Shaping a nanobody against a Chloroflexota plasmid stabilization system protein

The site on this plasmid stabilization system protein from Chloroflexota mixes aromatic and aliphatic side chains with arginines and acidic residues. A binder must cover the nonpolar surface without stripping water from polar groups and leaving them unpartnered. All structures and outcomes here are computed, and none has been measured.

Target sequence: MRPSRRYRFIFAPVTREHLAAIDRQYHGLIRDVLETQLRFEPLVAVRNRQPLKRPILGAEWKIRFGPGNRFRVFYRVDEGEGSVYILAIGEKRGNTLWIGGEEIVT

Starting nanobody: EVQLVESGGGLVQPGGSLRLSCAASGGTSSSYATGWFRQAPGKEREFVAAIDSKFGNTAYADSVKGRFTISADNSKNTAYLQMNSLKPEDTAVYYCAKEEFLEPTDWGQGTLVTVSS

This is the structural model for those sequences.
Amino acid sequence: MRPSRRYRFIFAPVTREHLAAIDRQYHGLIRDVLETQLRFEPLVAVRNRQPLKRPILGAEWKIRFGPGNRFRVFYRVDEGEGSVYILAIGEKRGNTLWIGGEEIVT
Amino acid sequence: EVQLVESGGGLVQPGGSLRLSCAASGGTSSSYATGWFRQAPGKEREFVAAIDSKFGNTAYADSVKGRFTISADNSKNTAYLQMNSLKPEDTAVYYCAKEEFLEPTDWGQGTLVTVSS
């Protein structure tokens, strides 16, 4: 595979709090998934990487991954810059999404 | 490659104010997440504040909340740290950094802030 571009990752500062709410043992997994799935093809929809029907915290896309498919990263792409903006990082617990220790409705 | 230059450090009395600047150069995009960190003598470098200049999201260390304000001017490729109500415990070398995955990847050379009578 040879994609046309390698995107830069820019993390919203608030994602420090989002990651702090996720067990540190998974921080490496989160980094690895971003590197393998968003570095080159952030705008390619597949089963675990889809555009959002409604924006979440300014994000237009999400990716799902991890044990029990419980982690979510919400992101937006600026094609002109070649950047992926990581805007929220969350965890599903049952059917409920938690971001930064806060339950997110819809 | 981006170069980061801090400025604005100096000697200030307790209760005083300083504004630090972090100018980015090197001919690349001005849309970076910028963080401020500090290192006091004999201590590890610690996070102070960060801003995403495109969306304006900020975060602060608890020790500086309410006293420090981070901002950015995209037209000048510059981030600022406004430090008010300074305490002797704020004495440190202050570094700005570009961040990837919330970890610094490029550092400035540092600017010394001394809070003392």

Numbering is sequential along each chain, not by an antibody scheme. Each round mutates the template, the best nanobody so far, and is judged against it. The first template has no reliably predicted pose.

Round 1 makes F101V in CDR3, which in this model appears to leave the binder worse at binding the target. A ring gives way to a short branched chain, but neither version docks convincingly, so contacts cannot explain the result.

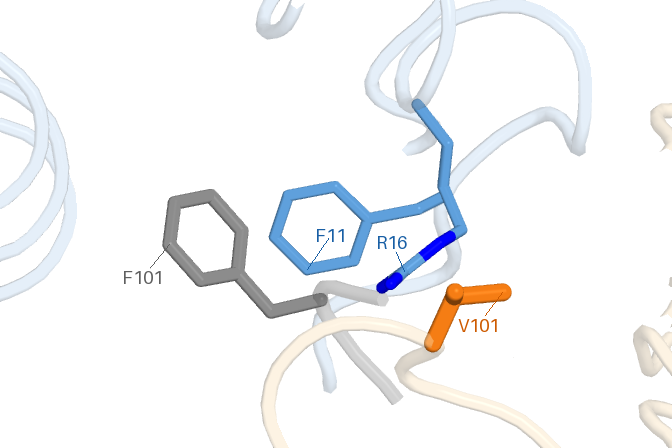
F101V near target F11 and R16, with the old binder laid onto the new pose, the old side chain gray, the new one orange and target residues blue. The close-ups each come from a single predicted structure, whose polar contacts are dashed; the text goes by what most predictions agree on, which may be fewer bonds.

In round 2, K54M in CDR2 is predicted to be unfavorable for binding. It removes a positive charge, though the pose remains too uncertain to assign that charge a partner.

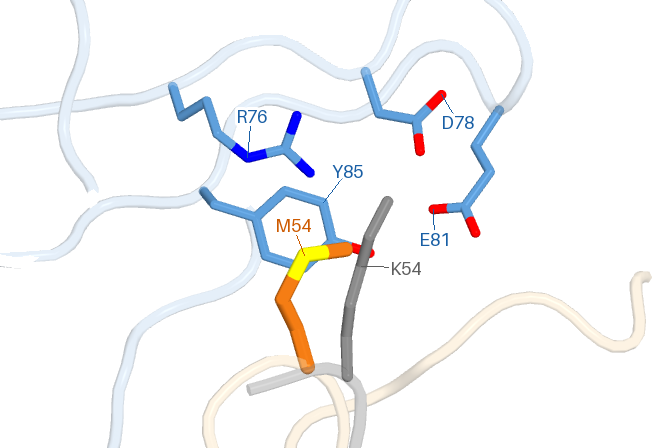
K54M with target R76, D78, E81 and Y85.

If L102I is introduced into CDR3, as in round 3, binding is expected to weaken. The side chain now branches closer to the backbone, and again there is no dependable interface to interpret.

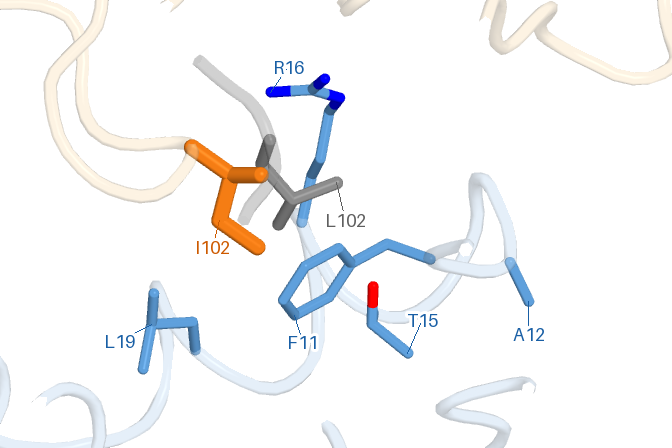
L102I with target F11, R16 and L19.

Round 4 combines S29Y in CDR1, N57I in CDR2, and F101K and L102W in CDR3, which appear to leave the modelled binder worse at binding. The pose is still unresolved and no single mutation can be blamed, so the starting sequence remains the template.

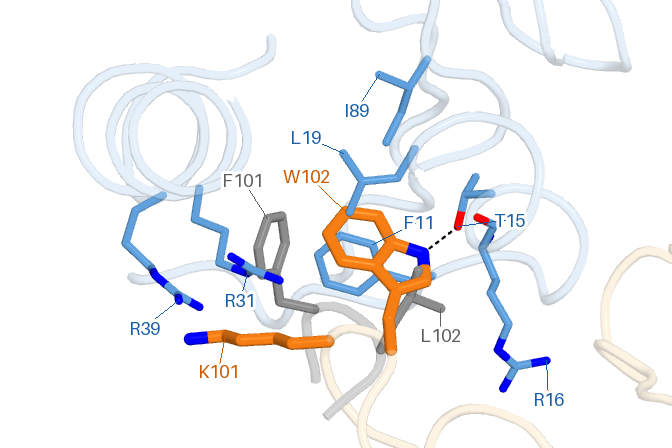
L102W and F101K with target F11, R16, R31 and R39.

In round 5, D52L in CDR2 is predicted to be strongly favorable. A credible pose emerges, with leucine lying against target I10, A12, P13 and Y85. Burying an aspartate in this largely nonpolar patch would probably be costly, whereas leucine benefits from leaving water. L52 enters the template.

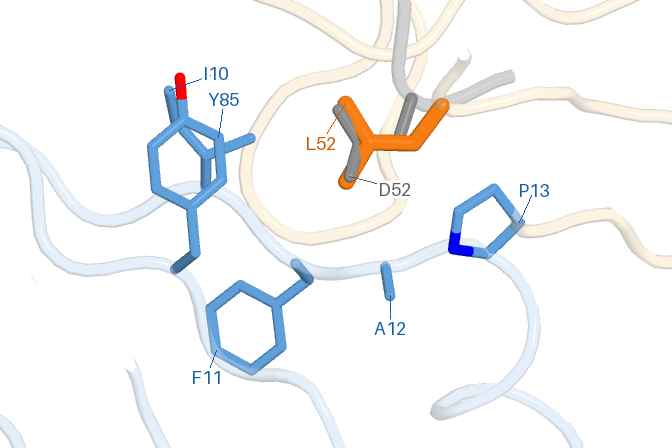
D52L with target I10, A12, P13 and Y85.

If F101Y is introduced, as in round 6, binding is expected to improve. Phenylalanine already rests against target F9 and F11. Tyrosine keeps both contacts, reaches target R31 and hydrogen bonds to target E35. Its hydroxyl seems suited to the charged edge of this aromatic patch, and Y101 is carried forward.

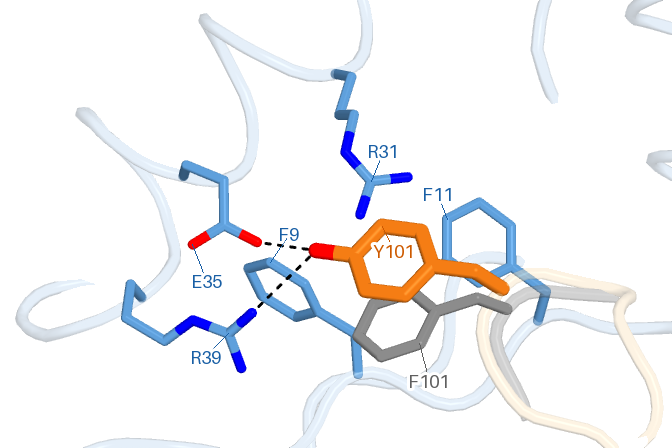
F101Y with target F9, F11, R31 and E35.

Round 7 makes L102T, which in this model leaves the binder much worse at binding. Both residues touch target F11 and R16 and hydrogen bond to R16 through their backbone. Elsewhere, binder Y32 gains contact with target R8, while binder Y101 loses target R31. These shifts hardly explain so large a drop, though the smaller, polar threonine may cover the site less well.

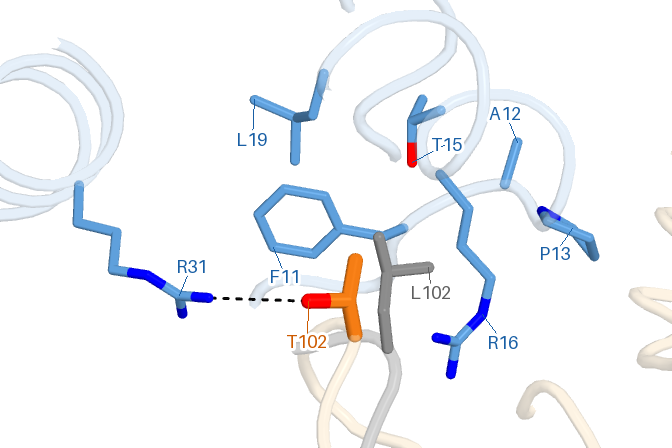
L102T with target F11, R16 and R31.

In round 8, Y101N is computed to be unfavorable. Asparagine still touches target F11 but gives up F9, R31 and the hydrogen bond to E35. Polarity alone apparently cannot replace the reach and broad face of a ring.

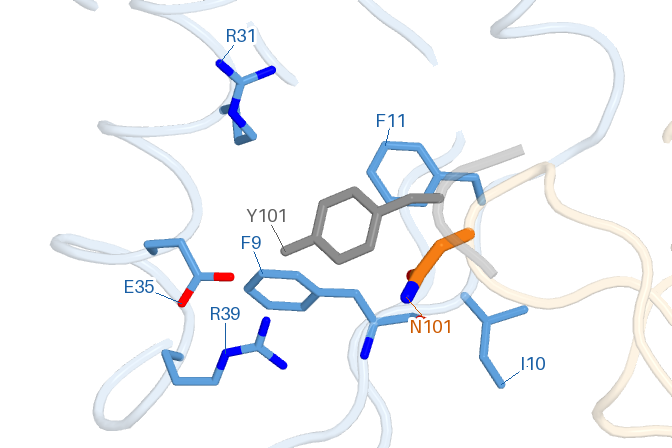
Y101N with target F9, F11, R31 and E35.

If N57S is introduced into CDR2, as in round 9, binding is predicted to improve. Asparagine lies against target A12, P13 and V14 and hydrogen bonds to the V14 backbone. Serine keeps that bond but packs only against A12. The smaller residue may make the bond with less crowding, and S57 joins the template.

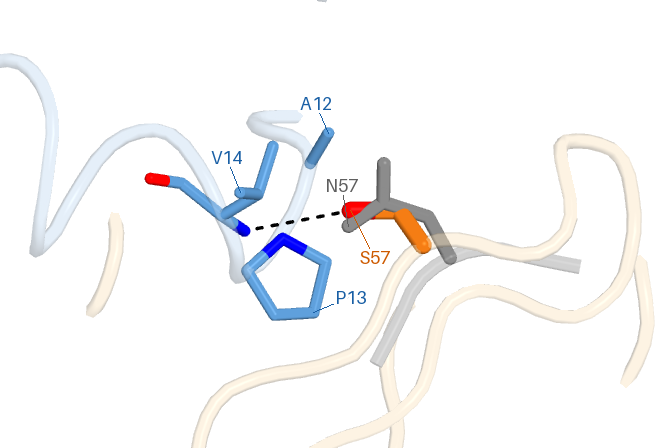
N57S with target A12, P13 and V14.

Round 10 makes S57I, which appears to leave the modelled binder worse at binding. Isoleucine restores packing against target P13 and V14 but cannot supply the hydrogen bond, and a new bond from binder S31 to target R8 does not compensate. Together with round 9, this suggests that a compact hydrogen bonding group matters more here than added contact.

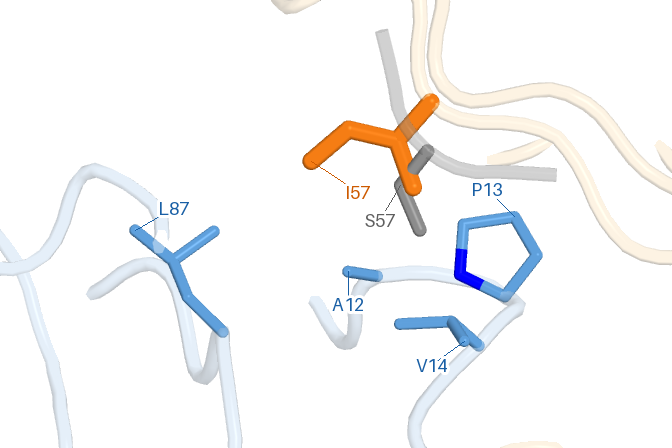
S57I with target A12, P13 and V14.

In round 11, the combination of I51V, L52Y, Y101F and L102I is predicted to be strongly unfavorable, and the pose becomes unreliable. In the template, binder I51 only grazes target P13, but the other three positions sit firmly in the interface. Tyrosine may crowd position 52, and phenylalanine lacks the hydroxyl for target E35, yet the effects cannot be separated.

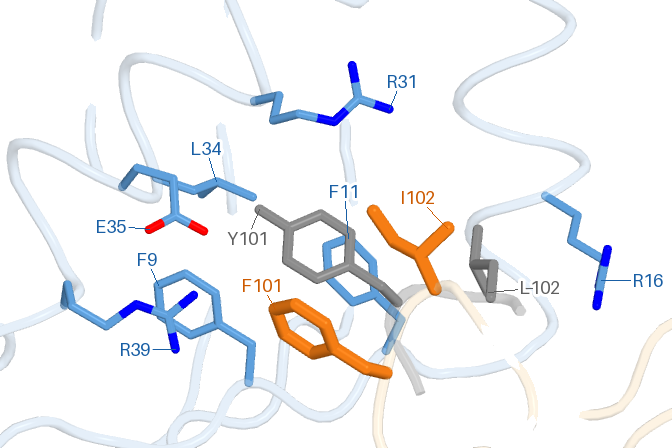
L102I and Y101F with target F9, F11, R16 and E35, the variant laid onto the earlier design's pose.

If Y101H is introduced, as in round 12, binding is expected to stay about the same. Histidine keeps a ring against target F9 and F11 but loses R31 and E35. Meanwhile, binder E100 gains a salt bridge to target R8 and a backbone-to-backbone hydrogen bond with target F11, which may offset the loss. The template keeps Y101.

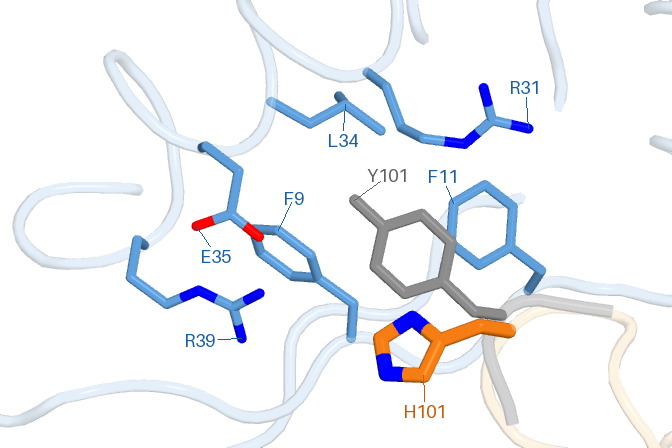
Y101H with target F9, F11, R31 and E35.

Round 13 makes A50V in CDR2, which in this model leaves the binder much worse at binding. Either residue touches target P13, but with valine the binder's framework residue F47 loses contact with target R16. The two extra methyl groups may wedge the surfaces apart.

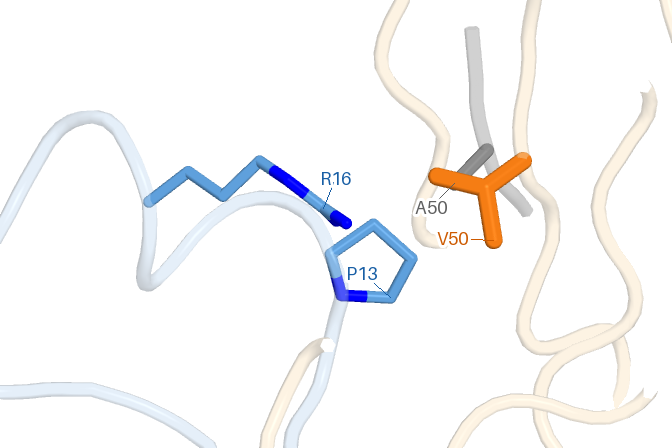
A50V with target P13 and R16.

In round 14, L52V is computed to be strongly unfavorable. Valine retains target I10, P13 and Y85 but misses A12, and binder S57 loses both its contact with A12 and its bond to the target V14 backbone. Leucine's length and shape thus appear to help seat the neighboring part of the loop.

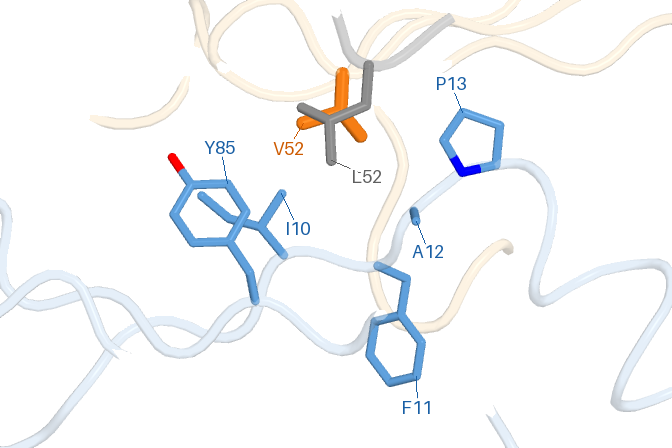
L52V with target I10, A12, P13 and Y85.

If I51L, L52F, F55Y and Y101E are introduced together, as in round 15, binding is predicted to weaken sharply. No trustworthy pose remains. In the template, binder F55 lies against target R76, Y85 and L87, and a hydroxyl might fit poorly there. The variant also enlarges position 52 and replaces the ring at 101 with an acid that could repel target E35, but none of these causes is isolated.

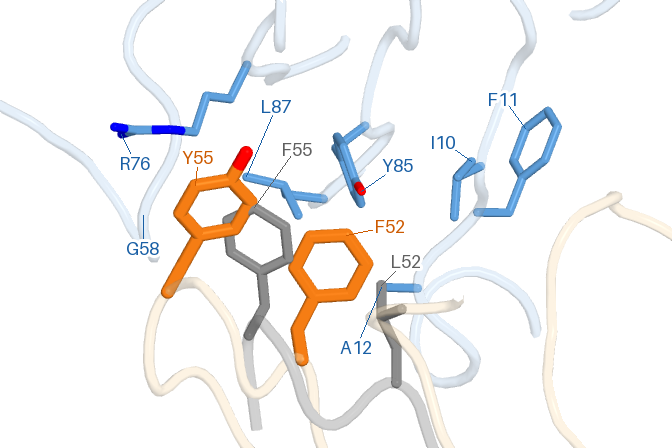
L52F and F55Y with target I10, A12, R76, Y85 and L87.

Round 16 combines S31N, Y32F and A33T in CDR1 with T58I in CDR2, which appear to leave the modelled binder better at binding. Binder S31 only brushes target R8, I10, E81 and Y85, whereas asparagine settles against E81. Binder T33 keeps alanine's contact with target P13 and adds a hydrogen bond to the target F11 backbone. Binder position 32 still just grazes target I10, and position 58 keeps a faint contact with target P13 while losing one with V14. The new hydrogen bond is a plausible contributor, but the gain belongs to the group, and all four are kept.

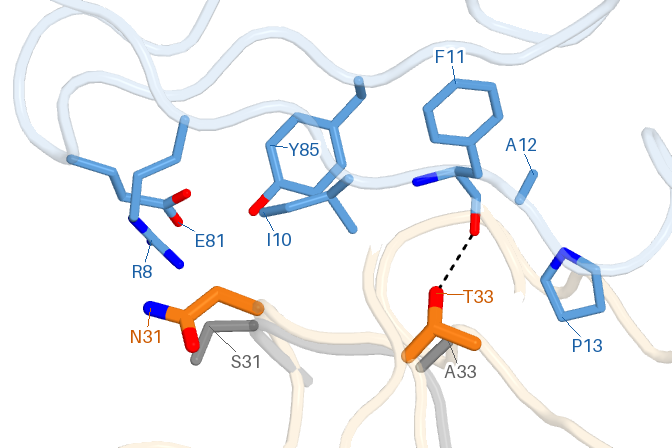
S31N and A33T with target R8, I10, F11, P13, E81 and Y85.

The best design carries S31N, Y32F, A33T, D52L, N57S, T58I and F101Y. It has a confidently modelled interface and is predicted to bind far better than the start.

Final nanobody: EVQLVESGGGLVQPGGSLRLSCAASGGTSSNFTTGWFRQAPGKEREFVAAILSKFGSIAYADSVKGRFTISADNSKNTAYLQMNSLKPEDTAVYYCAKEEYLEPTDWGQGTLVTVSS

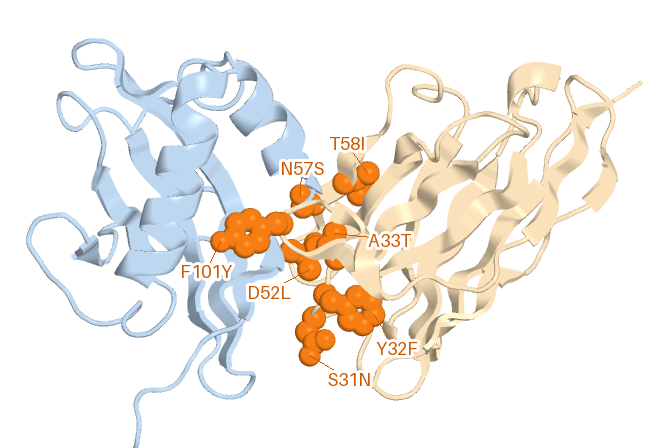
The final complex, with the target pale blue, the binder pale orange and side chains that differ from the start as orange spheres.

The predictions favor a close nonpolar fit around target I10 to P13, with leucine at binder position 52 and a residue as small as alanine at 50. Beside these, they favor compact hydrogen bond partners for the target backbone: serine at 57 for V14 and, less certainly, threonine at 33 for F11. In CDR3, position 101 is best served by a polar ring, tyrosine or histidine, against target F9 and F11, and position 102 by leucine against F11 and R16.

Binder F55 and F47 extend the modelled packing, while salt bridges join binder K54 to target D78 and E81, and binder E99 to target R16. Binder K98 lies near the like charge of target R8, a possible liability that remains untested. The predictions argue against aspartate or valine at 52, added bulk at 50 or 57, losing the ring at 101, and threonine or isoleucine at 102.